# Designing a minibinder for S-adenosylmethionine decarboxylase proenzyme

The target is S-adenosylmethionine decarboxylase proenzyme from a marine sediment metagenome.

Target sequence: MAILIIGGKARRNKEVLHDHDVLREWMPELCRLIGMKPVGDVHIQPYGHWEGGAPSAVQFVEESAILIHTYPERDYIEFVLHSCKAIPGEGPEGGPVTDAIVAQLALDVRERHYLGSFNWRTLSQ

Starting binder: MTIEEAYQKALEILATYKKATKEDTLPVYEAVKEYVEKNPDDLRAKGYLAILEEALERADEEEKRQ

The predicted pose of the binder on its target:
Amino acid sequence: MAILIIGGKARRNKEVLHDHDVLREWMPELCRLIGMKPVGDVHIQPYGHWEGGAPSAVQFVEESAILIHTYPERDYIEFVLHSCKAIPGEGPEGGPVTDAIVAQLALDVRERHYLGSFNWRTLSQ
Amino acid sequence: MTIEEAYQKALEILATYKKATKEDTLPVYEAVKEYVEKNPDDLRAKGYLAILEEALERADEEEKRQ
Repeated sequence: MAILIIGGKARRNKEVLHDHDVLREWMPELCRLIGMKPVGDVHIQPYGHWEGGAPSAVQFVEESAILIHTYPERDYIEFVLHSCKAIPGEGPEGGPVTDAIVAQLALDVRERHYLGSFNWRTLSQ
Repeated sequence: MTIEEAYQKALEILATYKKATKEDTLPVYEAVKEYVEKNPDDLRAKGYLAILEEALERADEEEKRQ
């Protein structure tokens, strides 16, 4: 089991931060790219006083979920990525999934947390 | 090409994901695949291979649409 948290400022493709139709199309594509096959539709919950509402979005994937929370007024996005399995090649110092997310938005990473030592069998003891 | 060169080209492909062509993606995919075959315990390379497989499938589908 792994949890990856990435927060940063987007320098490209900033429409995903506030345009709900763009986000709805993009999020399942991102999930497929990083090997997390989408299940069902993305759920977008607008919040705040941004026009049209700044999106919080959840995409369920086969064994987990990916959450996005955006702050369009600051060009900022937060990813929370949960997987029941190890995220291949991902570790405390980075990995290919982080690299893919960074590349998609030319992300200036401000915060990254990786929790890859969790094993549900160990925790259930 | 070296695995480090392949990673750099992979990052360029990921930056232009929707516009990346099969012609650009296939050589990078093959280089990483060959590396993984010789280094099956390299989890970072396996992660890149999986991402490149998805990118190549998208590029192939896009080529057929055009």

All structures and binding effects described here come from computation, and none has been measured in the laboratory.

## Helix 3 and the target's L33 and P96

Round 1 makes K18S+Y48V+I51F+E54D in the starting binder, our first parent. Loop residue K18 forms a salt bridge with target E25. On helix 3, Y48 contacts the target's P96 and D99, hydrogen-bonding to the latter, I51 meets its L33 and P96, and E54 its R32 and L33. Under these substitutions, the predicted interface becomes far weaker. The variant cannot be placed reliably; losing the lysine's charge and the tyrosine's hydroxyl may contribute, but no single change can be blamed.

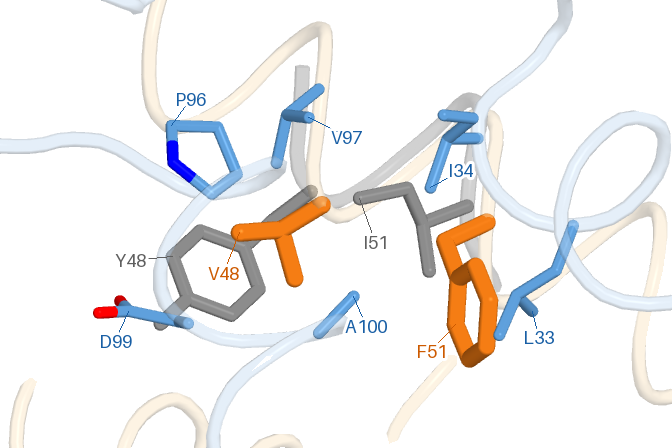
I51F and Y48V, overlaid on the parent's pose near target L33, P96 and D99, with old side chains gray, new ones orange and target residues blue. The close-ups each come from a single predicted structure, whose polar contacts are dashed; the text goes by what most predictions agree on, which may be fewer bonds.

Round 2 takes E54F alone, replacing the glutamate beside target R32 and L33. The result is predicted to bind more loosely than the parent. Its pose is uncertain, so contacts cannot explain the loss.

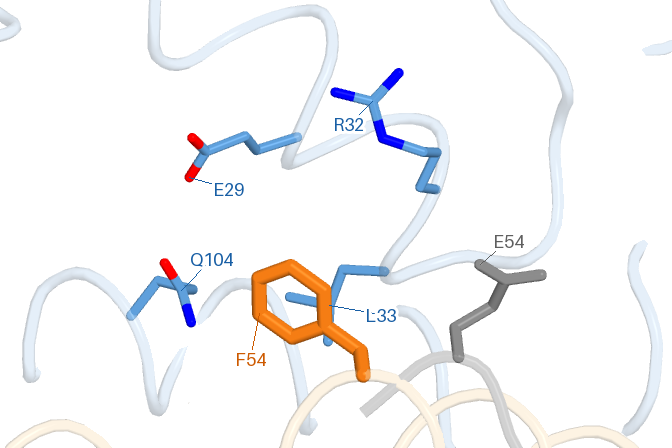
E54F with target E29, R32, L33 and Q104.

Round 3 combines L11I+T16D+I51Q+E54F. L11, on helix 1, rests against target D99, and loop residue T16 has no lasting contact; I51 and E54 both touch target L33. Predicted affinity improves, and this becomes the parent.

I11 stays against target D99, and D16 remains free. Q51 keeps the isoleucine's contacts and adds a hydrogen bond to the backbone of target P96, while F54 lies against target R32 and L33. Binder A15 gains target A103, and binder L14 loses target A100. Glutamine plausibly suits its site because it offers both methylenes for packing and an amide for bonding. No substitution earns individual credit, though, and since E54F fares worse alone, its effect seems to depend on the accompanying changes.

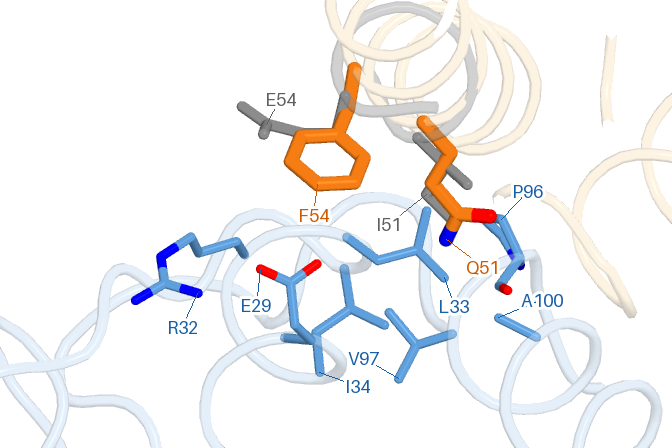
I51Q and E54F with target R32, L33, P96 and their neighbors.

Round 4 tries E53S, at a helix 3 position with no persistent hold on the target. Modelled binding holds steady, and the parent stays. Serine makes no contact either, which probably explains the indifference.

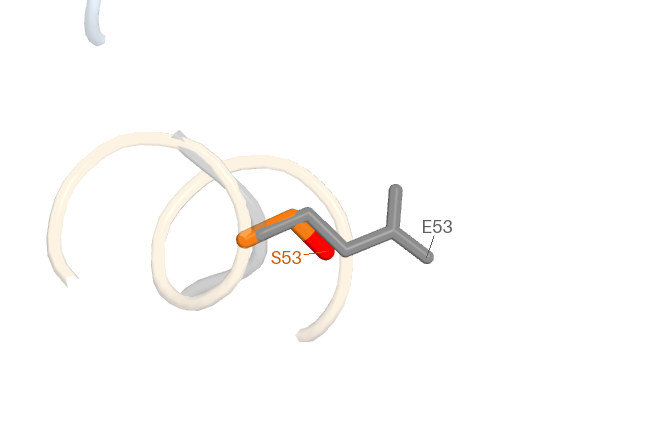
E53S, with no target residue near enough to draw.

## Helix 1, its loop and the contact face of helix 3

Round 5 introduces L14F+R44N+Y48F+Q51E. L14, on helix 1, touches target L33, and R44, on helix 3, now only grazes the target's G89, G95, P96 and D99. Y48 hydrogen-bonds to target D99, and Q51 to the backbone of target P96. With these changes, the interface is expected to be much weaker. No dependable pose emerges. Phenylalanine lacks the hydroxyl, and glutamate cannot donate to a backbone carbonyl, so both hydrogen bonds are probably forfeited.

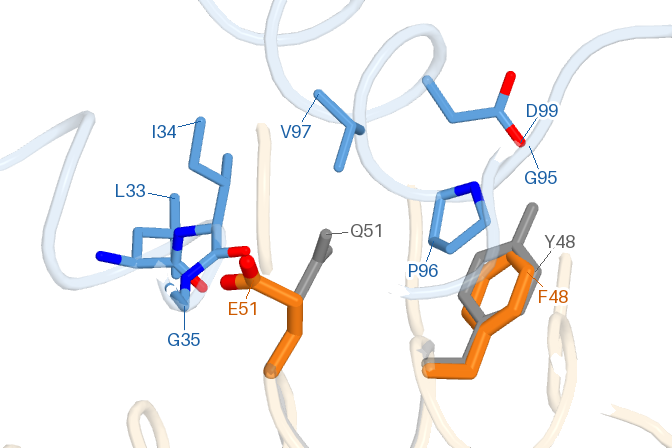
Q51E and Y48F, overlaid on the parent's pose near target L33, P96 and D99.

Round 6 evaluates I11V+L14A+G47L+F54W. I11 meets target D99, L14 and F54 meet target L33, and F54 also reaches target R32. G47, on helix 3, skims the target's P88, G89 and P96. This is a far looser binder than the parent in the prediction, again without a settled pose. Trimming helix 1 may leave a gap, while leucine in place of glycine may crowd the target, but the effects cannot be separated.

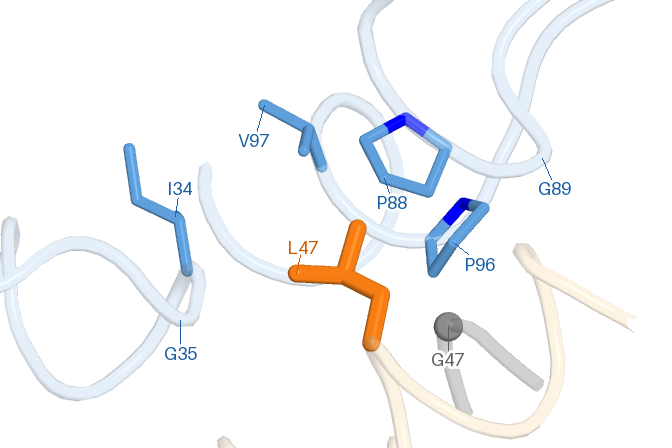
G47L with target I34, G35, P88, G89, P96 and V97.

Round 7 makes Y17R in the loop after helix 1. In the parent, this tyrosine hydrogen-bonds to target E29 and leans on target L33 and Q104. Predicted affinity is severely compromised, and the binder's placement becomes uncertain. Arginine could in principle pair with the glutamate, so I infer that charge cannot replace the fit of the ring and its hydroxyl.

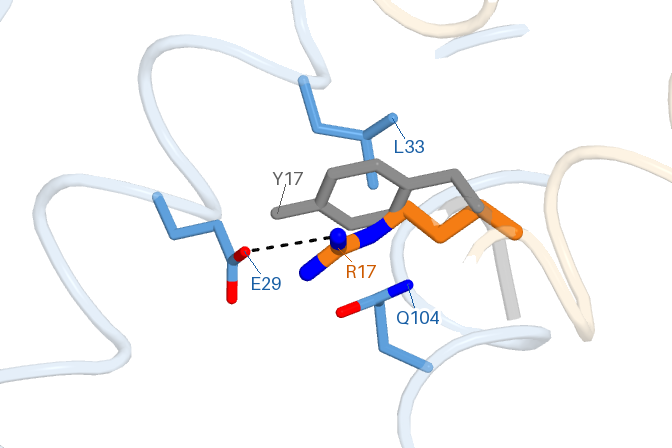
Y17R with target E29, L33 and Q104.

Round 8 tries L14M, where the leucine touches target L33. Binding rises in the model, and M14 is carried forward. Methionine keeps target L33 and recovers target A100. Its longer, unbranched chain probably spans this nonpolar patch more easily, with a flexibility that phenylalanine lacks and a reach that alanine lacks.

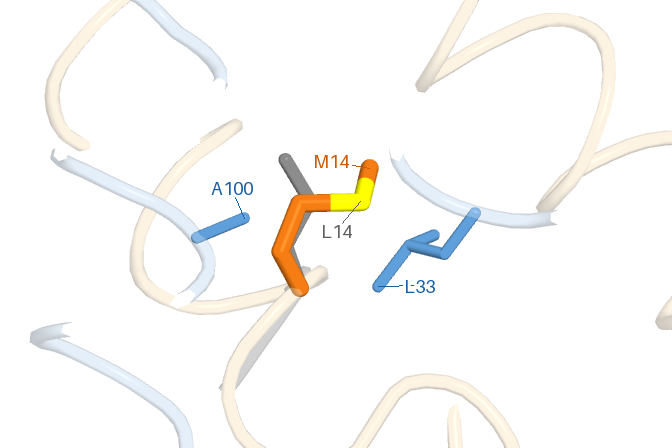
L14M with target L33 and A100.

## Helix 3 beside the target's P88 and G89

Round 9 makes L43D, at a helix 3 residue that just brushes target G89. Under this substitution, the computed interface is neither stronger nor weaker, so L43 stays. Aspartate brushes the same glycine, suggesting a position too peripheral for its chemistry to matter much.

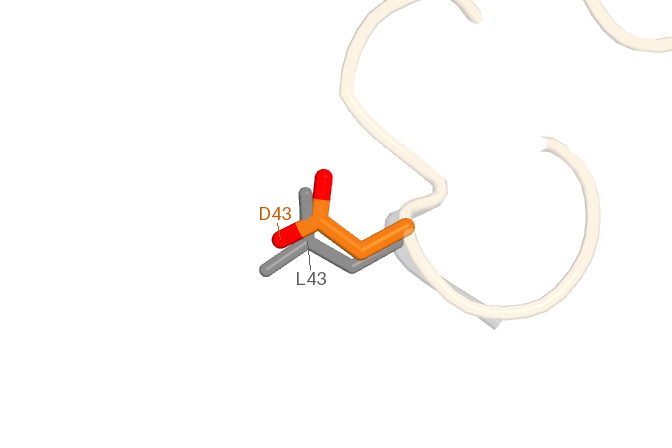
L43D, with no target residue within drawing range.

Round 10 tests A50I, further along helix 3, where alanine makes no consistent contact. The variant is predicted to bind more tightly and becomes the parent. Isoleucine reaches target P88, and the likely gain is the burial of nonpolar surface against a proline ring that alanine is too short to cover.

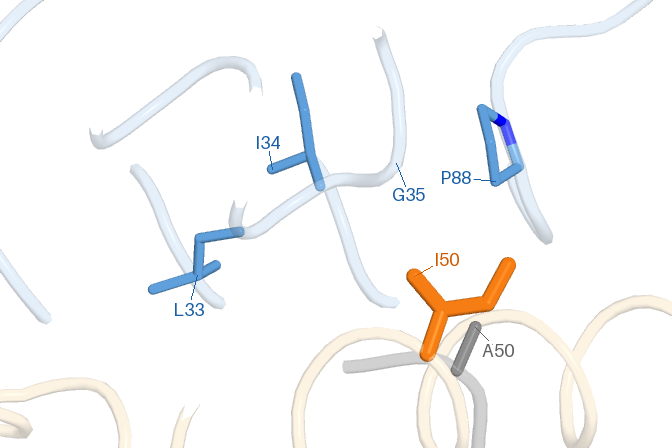
A50I with target L33, I34, G35 and P88.

## The binder's loop and the periphery

Round 11 combines I11V+D16P+Y17L+R44K. I11 sits against target D99, D16 grazes target R12, and R44 grazes target G89 and P96. Y17 contacts the target's E29, L33 and Q104, hydrogen-bonding to E29. Computed affinity is badly compromised.

V11 and K44 behave much like their predecessors, but P16 loses touch, and L17 only skims target N13 and Q104. Binder M14 also loses target A100, and binder I50 loses target P88. Removing the tyrosine is a reasonable suspect given round 7, although proline may also distort the loop.

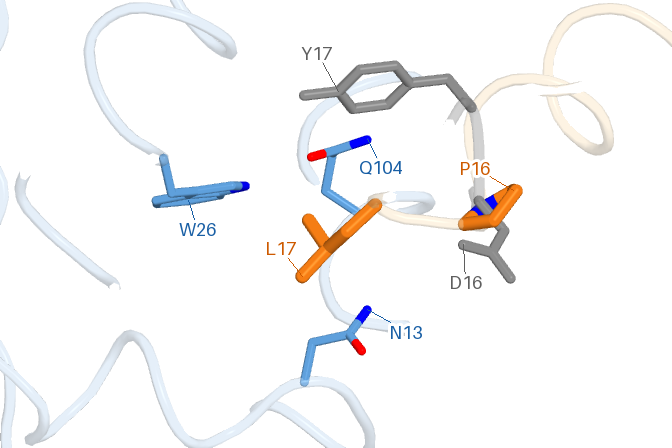
Y17L and D16P near target N13, W26 and Q104, with the parent overlaid on the variant's pose.

Round 12 tries E62R, late in helix 3 and clear of the target. Binding is about level in the model, and E62 is retained. Arginine finds no partner. Binder Y17 loses its contacts with target L33 and Q104 without evident cost, a caution against reading too much into any one modelled contact.

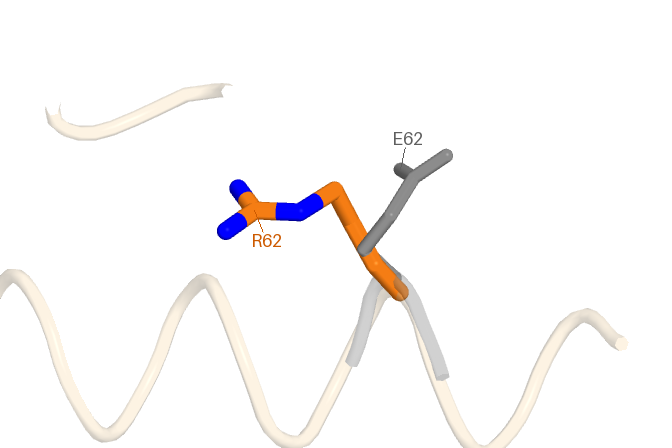
E62R, with no target residue close enough to show.

Round 13 makes L43R, revisiting the leucine that brushes target G89. The predicted interface is about as strong as before, and the parent stands. Arginine hydrogen-bonds to the backbone of target E90, but a bond at the rim, competing with water, probably adds little.

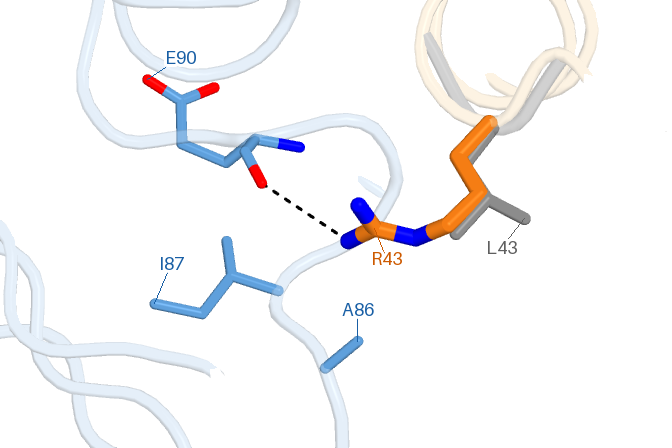
L43R with target A86, I87 and E90.

Round 14 evaluates D24E on helix 2, where aspartate has no stable target contact. The variant is expected to bind about as tightly as the parent and is not kept. Glutamate preserves the charge and likewise engages nothing on the target.

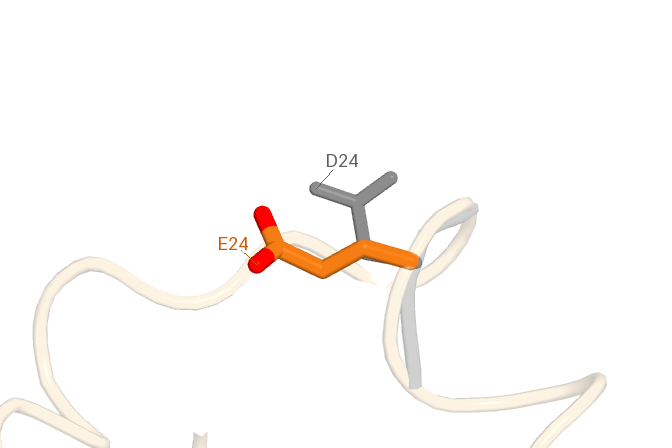
D24E, with no target residue drawn nearby.

## Helices 1 and 3 around the target's 96–104 helix

Round 15 introduces A15M+L43I+R44M+Y48M. A15, on helix 1, touches target A103 and makes a backbone hydrogen bond with target R12. L43 and R44 lightly contact target G89, with R44 also near target P96, while Y48 covers that proline and bonds to target D99. Predicted affinity is heavily compromised, and no trustworthy pose results. Methionine may be too bulky at 15, and at 48 it cannot reproduce the hydroxyl's bond, though neither is tested alone.

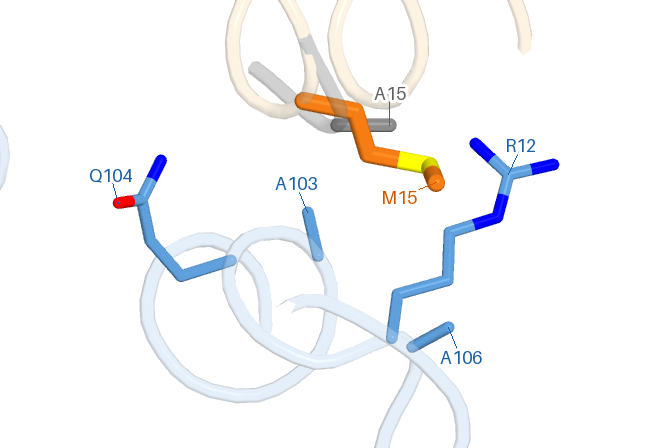
A15M with target R12, A103, Q104 and A106.

Round 16 tries I11L+K18R+Q51M+F54Q. I11 meets target D99, and K18 now pairs with target E29. Q51 touches target L33 and P96, bonding to the proline's backbone, and F54 covers the target's E29, R32 and L33. Modelled binding drops sharply.

L11 and R18 preserve their contacts, and binder R44 even gains a salt bridge to target D99. M51, however, trades target L33 and the hydrogen bond for target I34 and A100, keeping its contact with P96, and Q54 no longer reaches target E29. The changes at 51 and 54 are the likelier culprits, but that remains an inference.

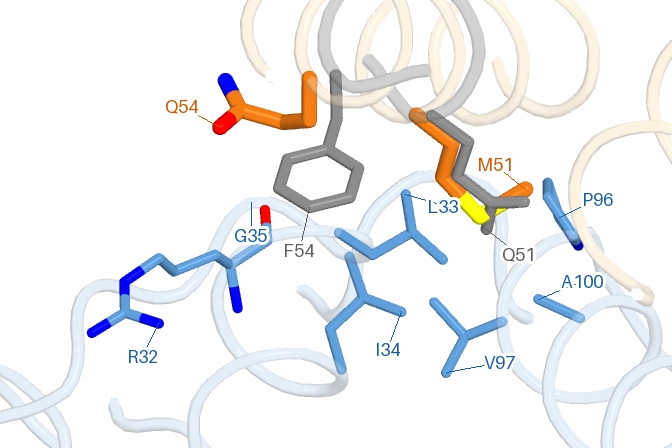
Q51M and F54Q with target R32, L33, I34, P96 and A100.

## What the target wants

The best design comes from round 10 and carries L11I+L14M+T16D+A50I+I51Q+E54F. It is predicted to bind far better than the starting binder, with a confidently modelled interface.

Final binder: MTIEEAYQKAIEIMADYKKATKEDTLPVYEAVKEYVEKNPDDLRAKGYLIQLEFALERADEEEKRQ

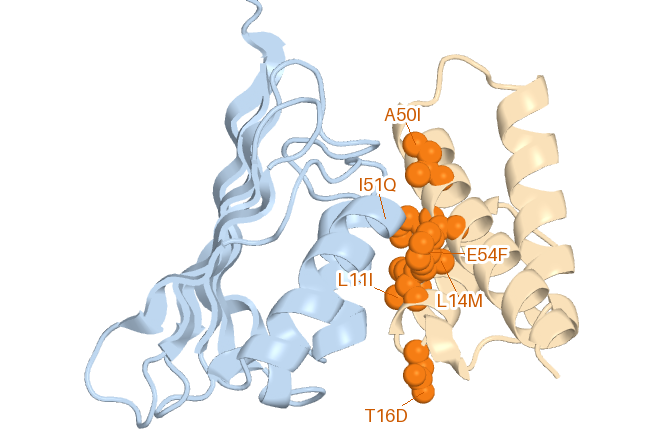
The final complex, with the target pale blue, the binder pale orange and side chains that differ from the start as orange spheres.

The predictions favor nonpolar coverage of the target's L33, P88, P96 and A100, supported by well-placed hydrogen bonds. Single substitutions give the clearest evidence: a flexible methionine at binder position 14, isoleucine at 50 to reach target P88, and tyrosine retained at 17 beside target E29.

Grouped changes suggest, less firmly, keeping binder Y48 to bond with target D99, Q51 to bond with the target's P96 backbone, and F54 over target R32 and L33, though F54 is favored only alongside its round 3 companions. An aliphatic residue at 11, a small one at 15 and a positive charge at 18 complete the binder's modelled contact surface.

The predictions argue against replacing either interface tyrosine or removing the hydrogen-bond donor at 51, and more tentatively against adding bulk at 15 or 47. The substitutions tried at binder positions 24, 53 and 62, or at 43 alone, make little predicted difference, and an extra polar contact does not by itself promise tighter binding.